The target is a DUF2617 family protein from the Terrabacteria group.

Target sequence: MTSAAPGPDPHQLHPDHLPTPFTAAEIRAGCPPGRTLRFRIERAGEEPMIRVSRYAEVDGEGAVQESWAEDLDGGGLSEPERERSTWLELQEHASFPRAITERGEEELSIPSGRFACLRYTRTDPDAVWRFWFARELPGQPVRYEREVSGEIVFSAILIDNTP

Starting minibinder: MKKITREDLREAIKEYYDAGVDPAFANLLWISWYYGTGYIDYEDFEDMTKEEAVAKFEEMRREYNQ

Every structure here, and every gain or loss in binding, is a computational estimate rather than a measurement.

How do I31Q, Y34E and Y64K together affect the affinity of the starting binder, our first parent?

Result: Predicted affinity falls sharply. In the parent, I31 rests against the target's H93, F96, W129 and F131, while Y34 and Y64 hydrogen-bond to target Q65 and to R122 and D124, respectively. The mutant cannot be placed reliably. Giving up so much hydrophobic surface is a likely cause, though the mutations cannot be judged separately.

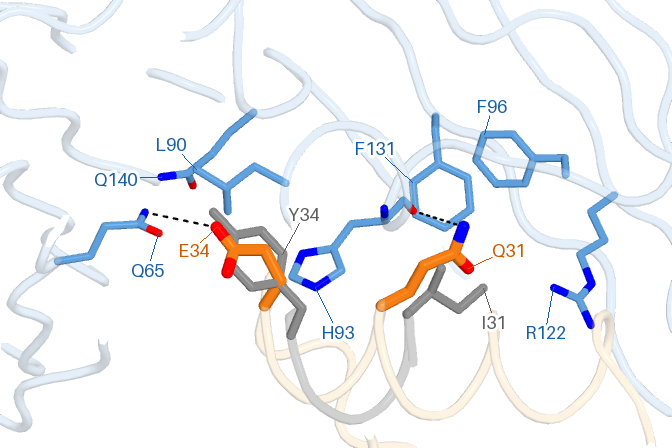
I31Q and Y34E near target Q65, H93, F96 and F131, with old side chains gray, new ones orange and target residues blue. These views use one predicted model apiece and draw its polar contacts as dashes; some don't hold up in repeat predictions, and the text doesn't count them.

Does K14Y, in the first helix, affect how the binder binds?

Result: It seems to: predicted binding weakens. Tyrosine keeps the lysine's contact with target E89 but cannot replace its salt bridge to E92. This acidic patch probably prefers a positive charge.

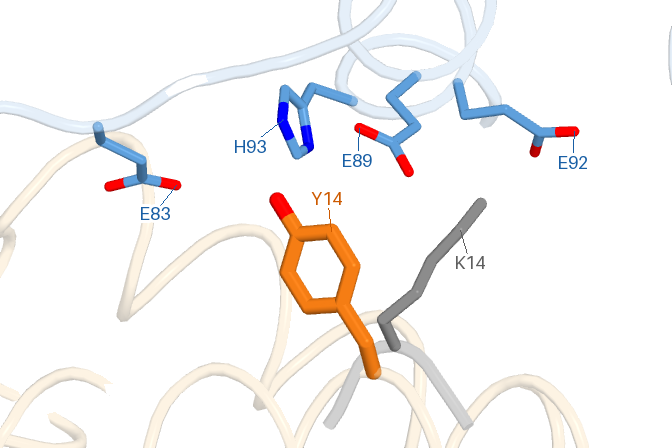
K14Y beside target E89, E92 and H93.

Does Y34W, in the loop after the second helix, strengthen or weaken the complex?

Result: It is predicted to weaken it. Tryptophan still lies against target Q65, L90 and H93, reaches E83 and hydrogen-bonds to H93. However, the tyrosine's hydrogen bond to Q65 and contact with Q140 disappear, so a larger ring apparently does not mean a better fit.

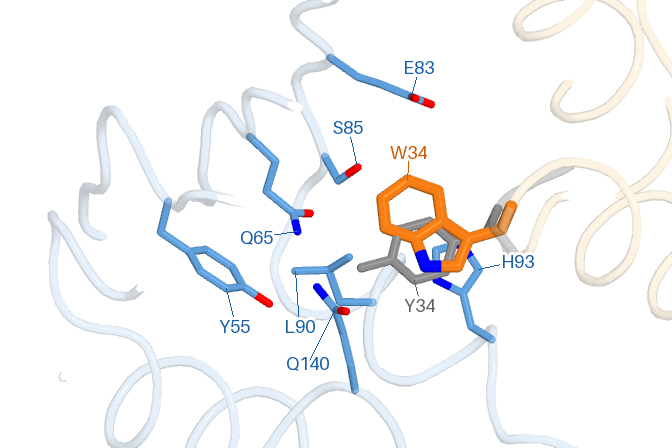
Y34W among target Q65, E83, L90, H93 and Q140.

Briefly, what does W30G do to binding?

Result: It severely impairs predicted binding. From the second helix, W30 covers target E89, E92 and H93 and hydrogen-bonds to E92. Glycine only grazes H93, and the binder's K14 also loses its hold on both glutamates. Removing the ring probably leaves a gap, and glycine may loosen the helix too.

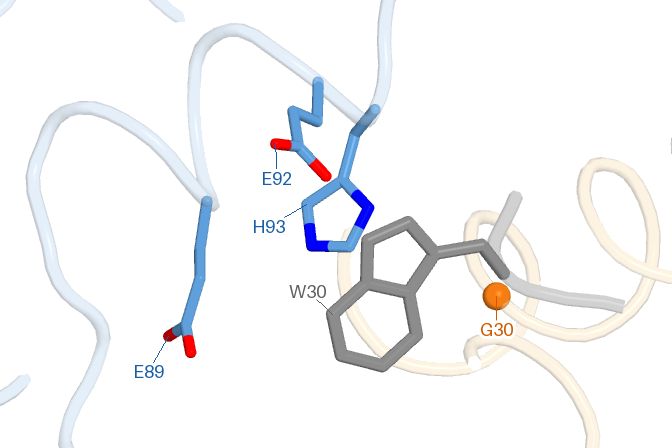
W30G opposite target E89, E92 and H93.

Is Y34Q a gain, a loss or neutral for binding?

Result: A predicted loss. Glutamine retains contact with target H93 but gives up Q65, L90 and Q140. Although it can form hydrogen bonds, it does not reproduce the tyrosine's bond to Q65.

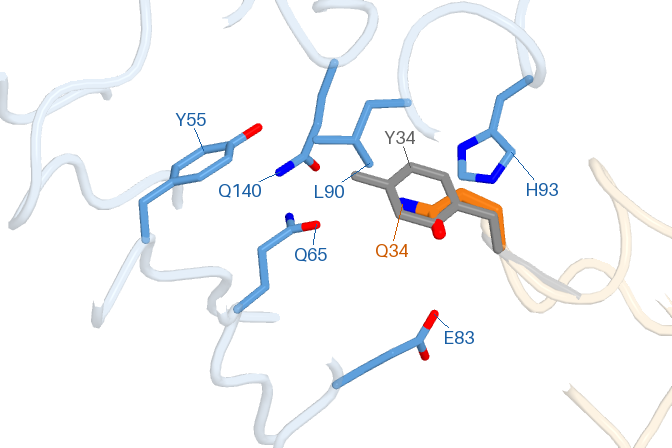
Y34Q with target Q65, L90, H93 and Q140.

Does N27W, in the second helix, hurt binding?

Result: Yes, in the prediction it does. Asparagine hydrogen-bonds to target R122 and the backbone of S95. Tryptophan instead bonds to the H93 backbone and leans on F96, R122, W129 and F131, while the binder's R10 loses its links to R84, S85 and E89. The added bulk may shift the binder enough to cost polar contacts elsewhere.

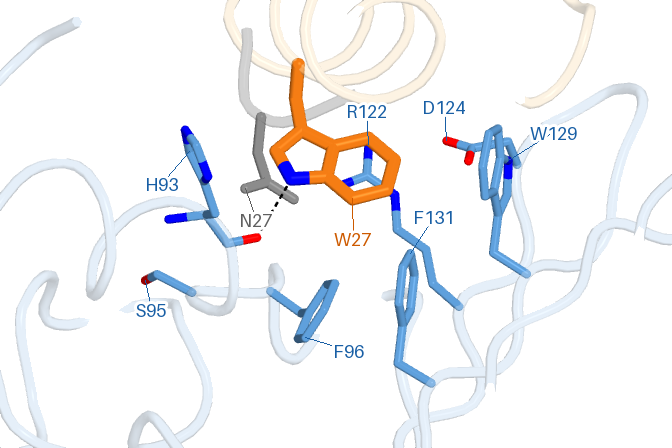
N27W amid target H93, S95, F96, R122, W129 and F131.

What effect do Y17V, P23E and Y64H have on affinity?

Result: Computed affinity decreases. Valine loses the tyrosine's contact with target E92. Glutamate replaces a proline that touched target H14 and brings a negative charge near D16. In the third helix, H64 hydrogen-bonds to target D126 in place of R122 and D124. Any of these could contribute.

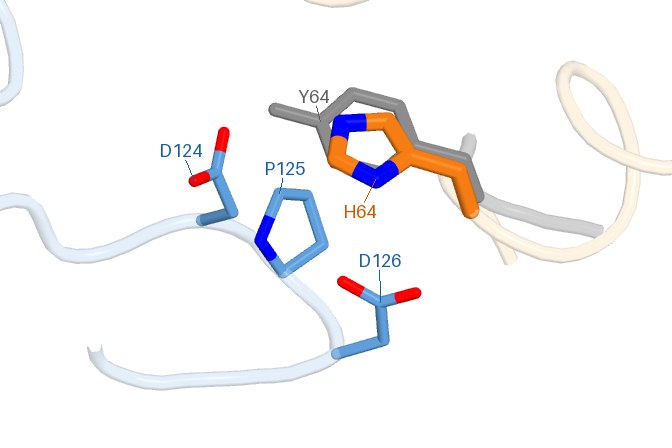
Y64H near target D124, P125 and D126, with the old binder superimposed on the new pose.

Does Y34N change how well the binder binds?

Result: Apparently so: modelled binding weakens. Asparagine hydrogen-bonds to target H93, and its backbone to R51, but it no longer reaches Q65, L90 or Q140. As with tryptophan and glutamine, the bond to Q65 is gone, and the new contacts seem not to compensate.

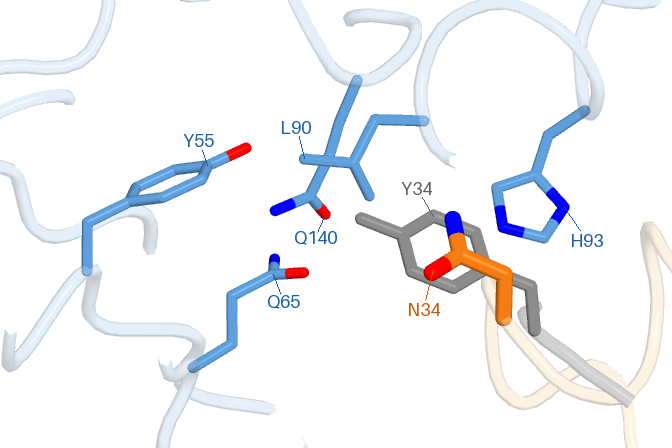
Y34N with target Q65, L90, H93 and Q140.

Is the complex stronger or weaker with the loop mutation D41E?

Result: Stronger, by prediction, and this mutant becomes the parent. Neither aspartate nor glutamate touches the target consistently here. Elsewhere, the binder's Y35 gains a hydrogen bond to the target's H93 backbone and Y39 meets R146, while W30 loses some contact with E92. The loop may settle differently, but the contacts offer no direct explanation.

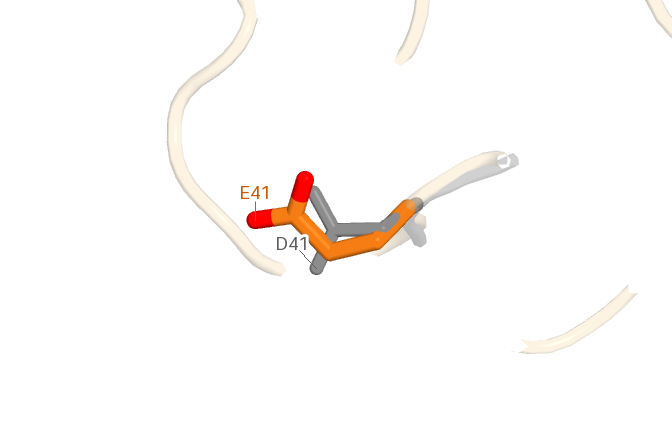
D41E, with no target residue close enough to be drawn.

In brief, what does E7Q, in the first helix, mean for binding?

Result: It impairs predicted binding, and the parent keeps E7. Neither side chain makes lasting contact with the target. The contacts just gained by the binder's Y35 and Y39 vanish, as does the hydrogen bond from W30 to target E92, though why is unclear.

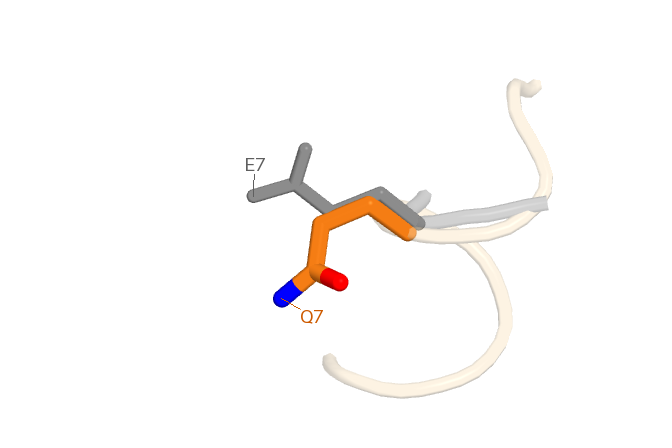
E7Q, with no target residue near enough to show.

Would you label the K14S, W30F and I31V mutant a gain, a loss or neutral?

Result: A large predicted loss. Serine hydrogen-bonds to target E89 but forfeits the lysine's salt bridges to E89 and E92. Phenylalanine cannot make the tryptophan's hydrogen bond to E92, and valine keeps W129 and F131 while losing H93 and F96. Each side chain shrinks, so the losses plausibly add up.

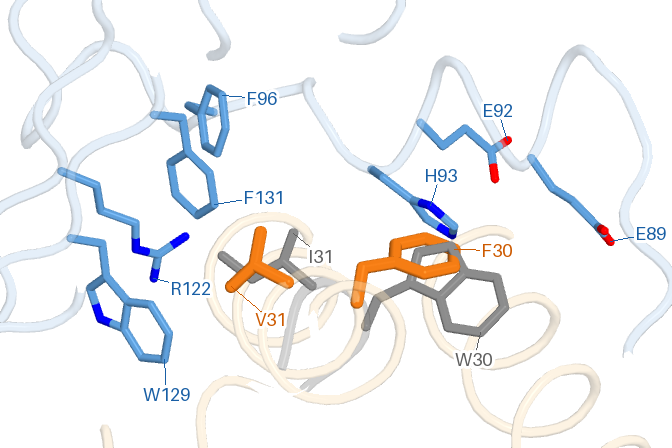
I31V and W30F facing target E89, E92, H93, F96, W129 and F131.

Do E7Q, A24V and Y34P together hurt binding?

Result: No, they are predicted to help, and all three pass into the new parent. Q7 now lies against target R84 and hydrogen-bonds to its backbone. V24, in the second helix, keeps the alanine's backbone bond to R122. P34 touches only H93, giving up Q65, L90 and Q140.

Since E7Q alone was unfavorable, and so were the other replacements of Y34, the context seems to matter. Proline might stiffen the loop in a useful shape, but no mutation can be credited individually.

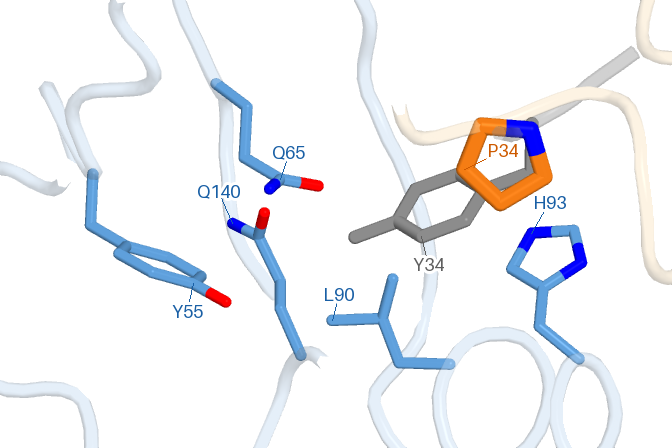
Y34P near target Q65, L90, H93 and Q140.

How does affinity respond to R10Y, I31D and G38Y?

Result: Predicted affinity drops steeply, and no dependable complex emerges. The mutant removes the first-helix arginine that pairs with target E83 and E89, puts a charge where I31 met H93, F96 and F131, and adds bulk at a loop glycine that skimmed R43. Each is a plausible liability.

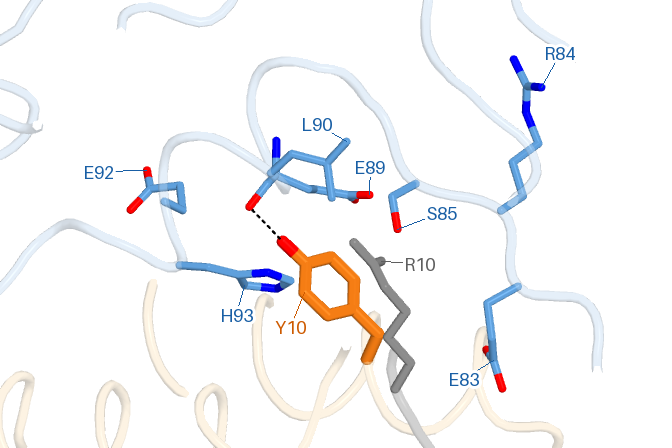
R10Y beside target E83, S85 and E89.

Do Q7E, N27Q and P34Y affect binding?

Result: They seem to: predicted binding weakens. E7 loses target R84, while Y34 recovers Q65 and L90. Q27 keeps the hydrogen bonds to S95 and R122 and adds one to the E92 backbone, but leaves P97. Restoring the tyrosine's contacts is not enough, and because N27Q accompanies the reversions, we cannot tell which mutation is responsible.

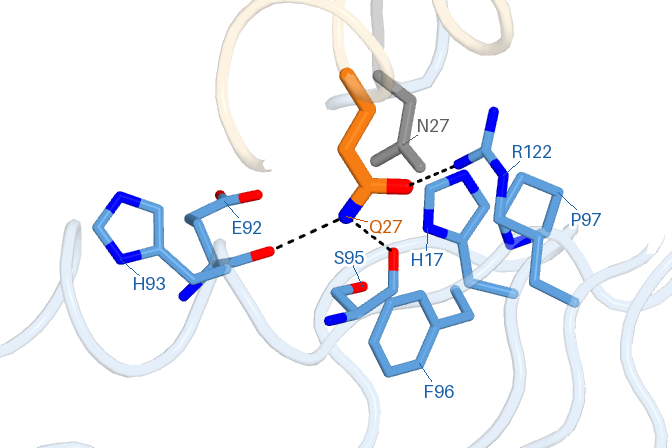
N27Q among target E92, S95, P97 and R122.

Do N27R, I31Q and Y39H strengthen or weaken the complex?

Result: They weaken it greatly in the prediction, leaving its arrangement uncertain. Arginine would bring a positive charge to where N27 bonds with target R122. Glutamine makes position 31 polar against an aromatic patch, and histidine shortens the loop tyrosine lying against target W129 and R146. These possible costs cannot be disentangled.

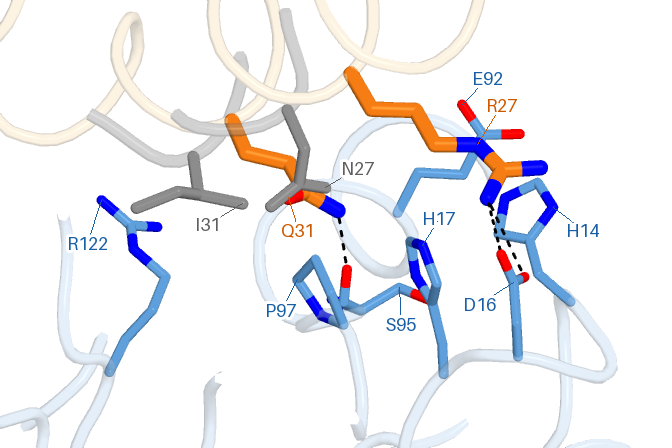
I31Q and N27R, with target E92, S95, P97 and R122.

Briefly, what does L28A do to binding?

Result: It impairs modelled binding. From the second helix, leucine nestles against target R122 and W129. Alanine only brushes R122 and D124, which suggests that this position needs enough hydrophobic bulk to reach the tryptophan.

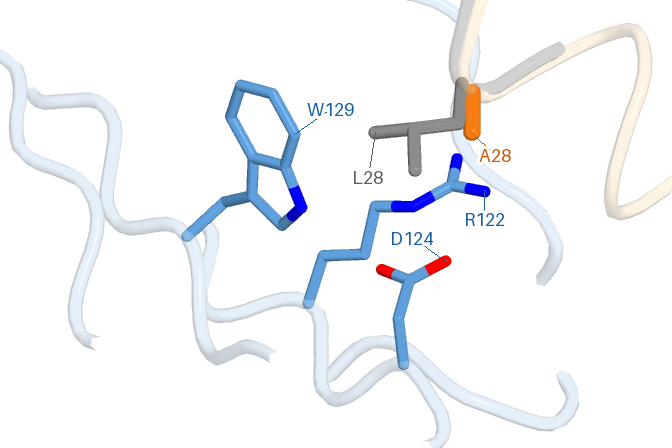
L28A opposite target R122, D124 and W129.

Are R6K, R10E and Y39H together a gain, a loss or neutral?

Result: A heavy predicted loss, with no trustworthy placement of the binder. In the parent, R6 forms salt bridges with target E81 and E83, and R10 with E83 and E89. Lysine preserves the charge at position 6, but glutamate reverses it at position 10. Repulsion is a reasonable suspect, though R6K and Y39H may also contribute.

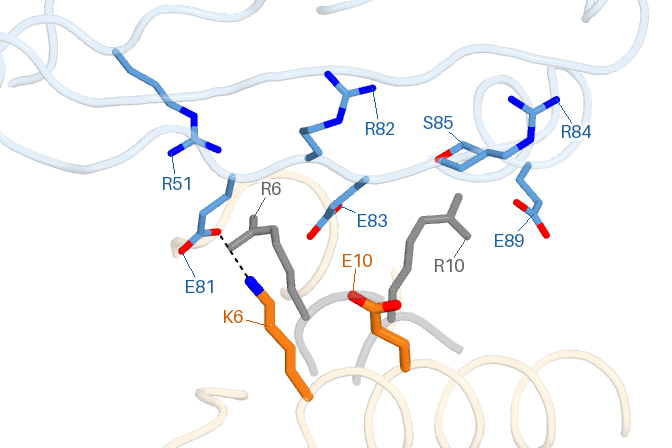
R10E and R6K alongside target E81, E83, S85 and E89.

Does Y39A hurt binding?

Result: Yes, predicted binding suffers. Alanine still touches target W129 but no longer reaches R146. The tyrosine ring probably supplies a broad surface for the arginine that a methyl group cannot.

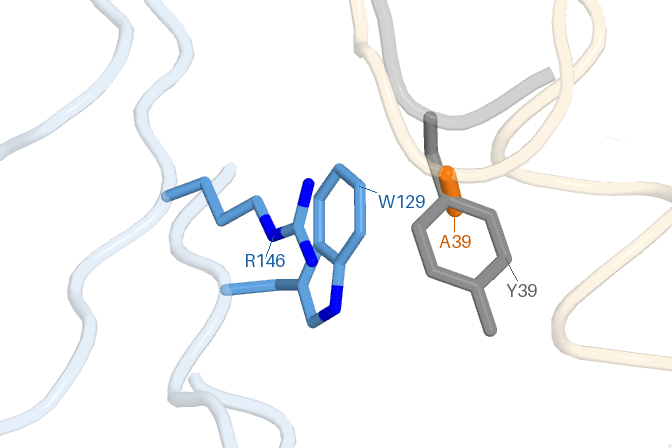
Y39A next to target W129 and R146.

What do R6Q, Y17R and Y35T do to affinity?

Result: Expected affinity decreases greatly, and the binder's position becomes unreliable. The mutant removes the charge that R6 offers target E81 and E83, the Y17 ring at E92, and the Y35 ring against Q140, P141 and Y144. Arginine might seem suited to E92, but any benefit is hidden in this combination.

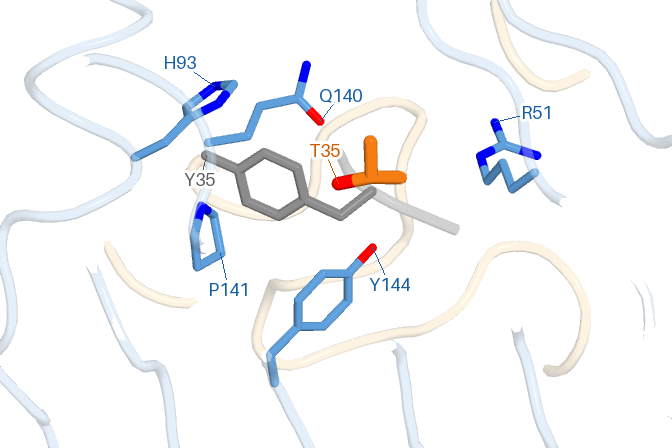
Y35T near target Q140, P141 and Y144.

The best design carries E7Q, A24V, Y34P and D41E. It is predicted to bind far better than the starting binder, with a confidently modelled interface in which E41 now forms a salt bridge to target R43.

Final minibinder: MKKITRQDLREAIKEYYDAGVDPVFANLLWISWPYGTGYIEYEDFEDMTKEEAVAKFEEMRREYNQ

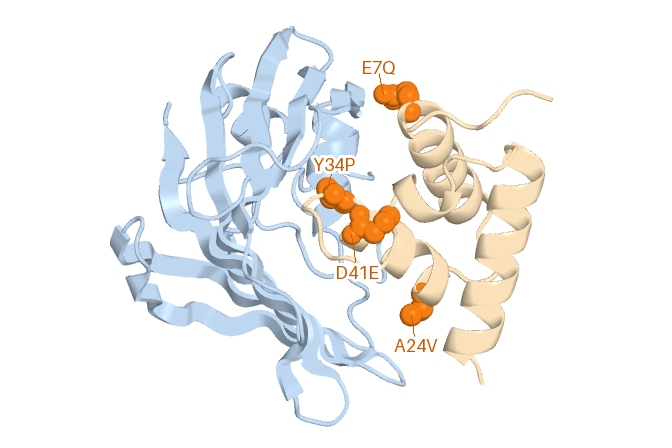
The whole final complex, with the target pale blue, the binder pale orange and the side chains that differ from the start shown as orange spheres.

So what does this target want from a binder? The predictions favor positive charges along the first helix, with R6, R10 and K14 facing the target's acidic E81, E83, E89 and E92. Lysine is preferred to tyrosine at position 14, while the case for the arginines rests on their contacts and on combined mutations.

In the second helix, they favor a large aromatic W30 over target E89, E92 and H93, hydrophobic L28 and I31 against the patch formed by F96, W129 and F131, and a small polar N27 bonding to S95 and R122. In the following loop, the binder's Y35 and Y39 supply rings for target Y144, W129 and R146. Glutamate is preferred to aspartate at position 41, and Q7, V24 and P34 are supported only as a set.

The predictions argue against trimming L28, W30 or Y39, crowding position 27 with tryptophan, and replacing Y34 with tryptophan, glutamine or asparagine. They also caution against a polar residue at position 31 or the loss of positive charge at position 10, although those changes appear only alongside others.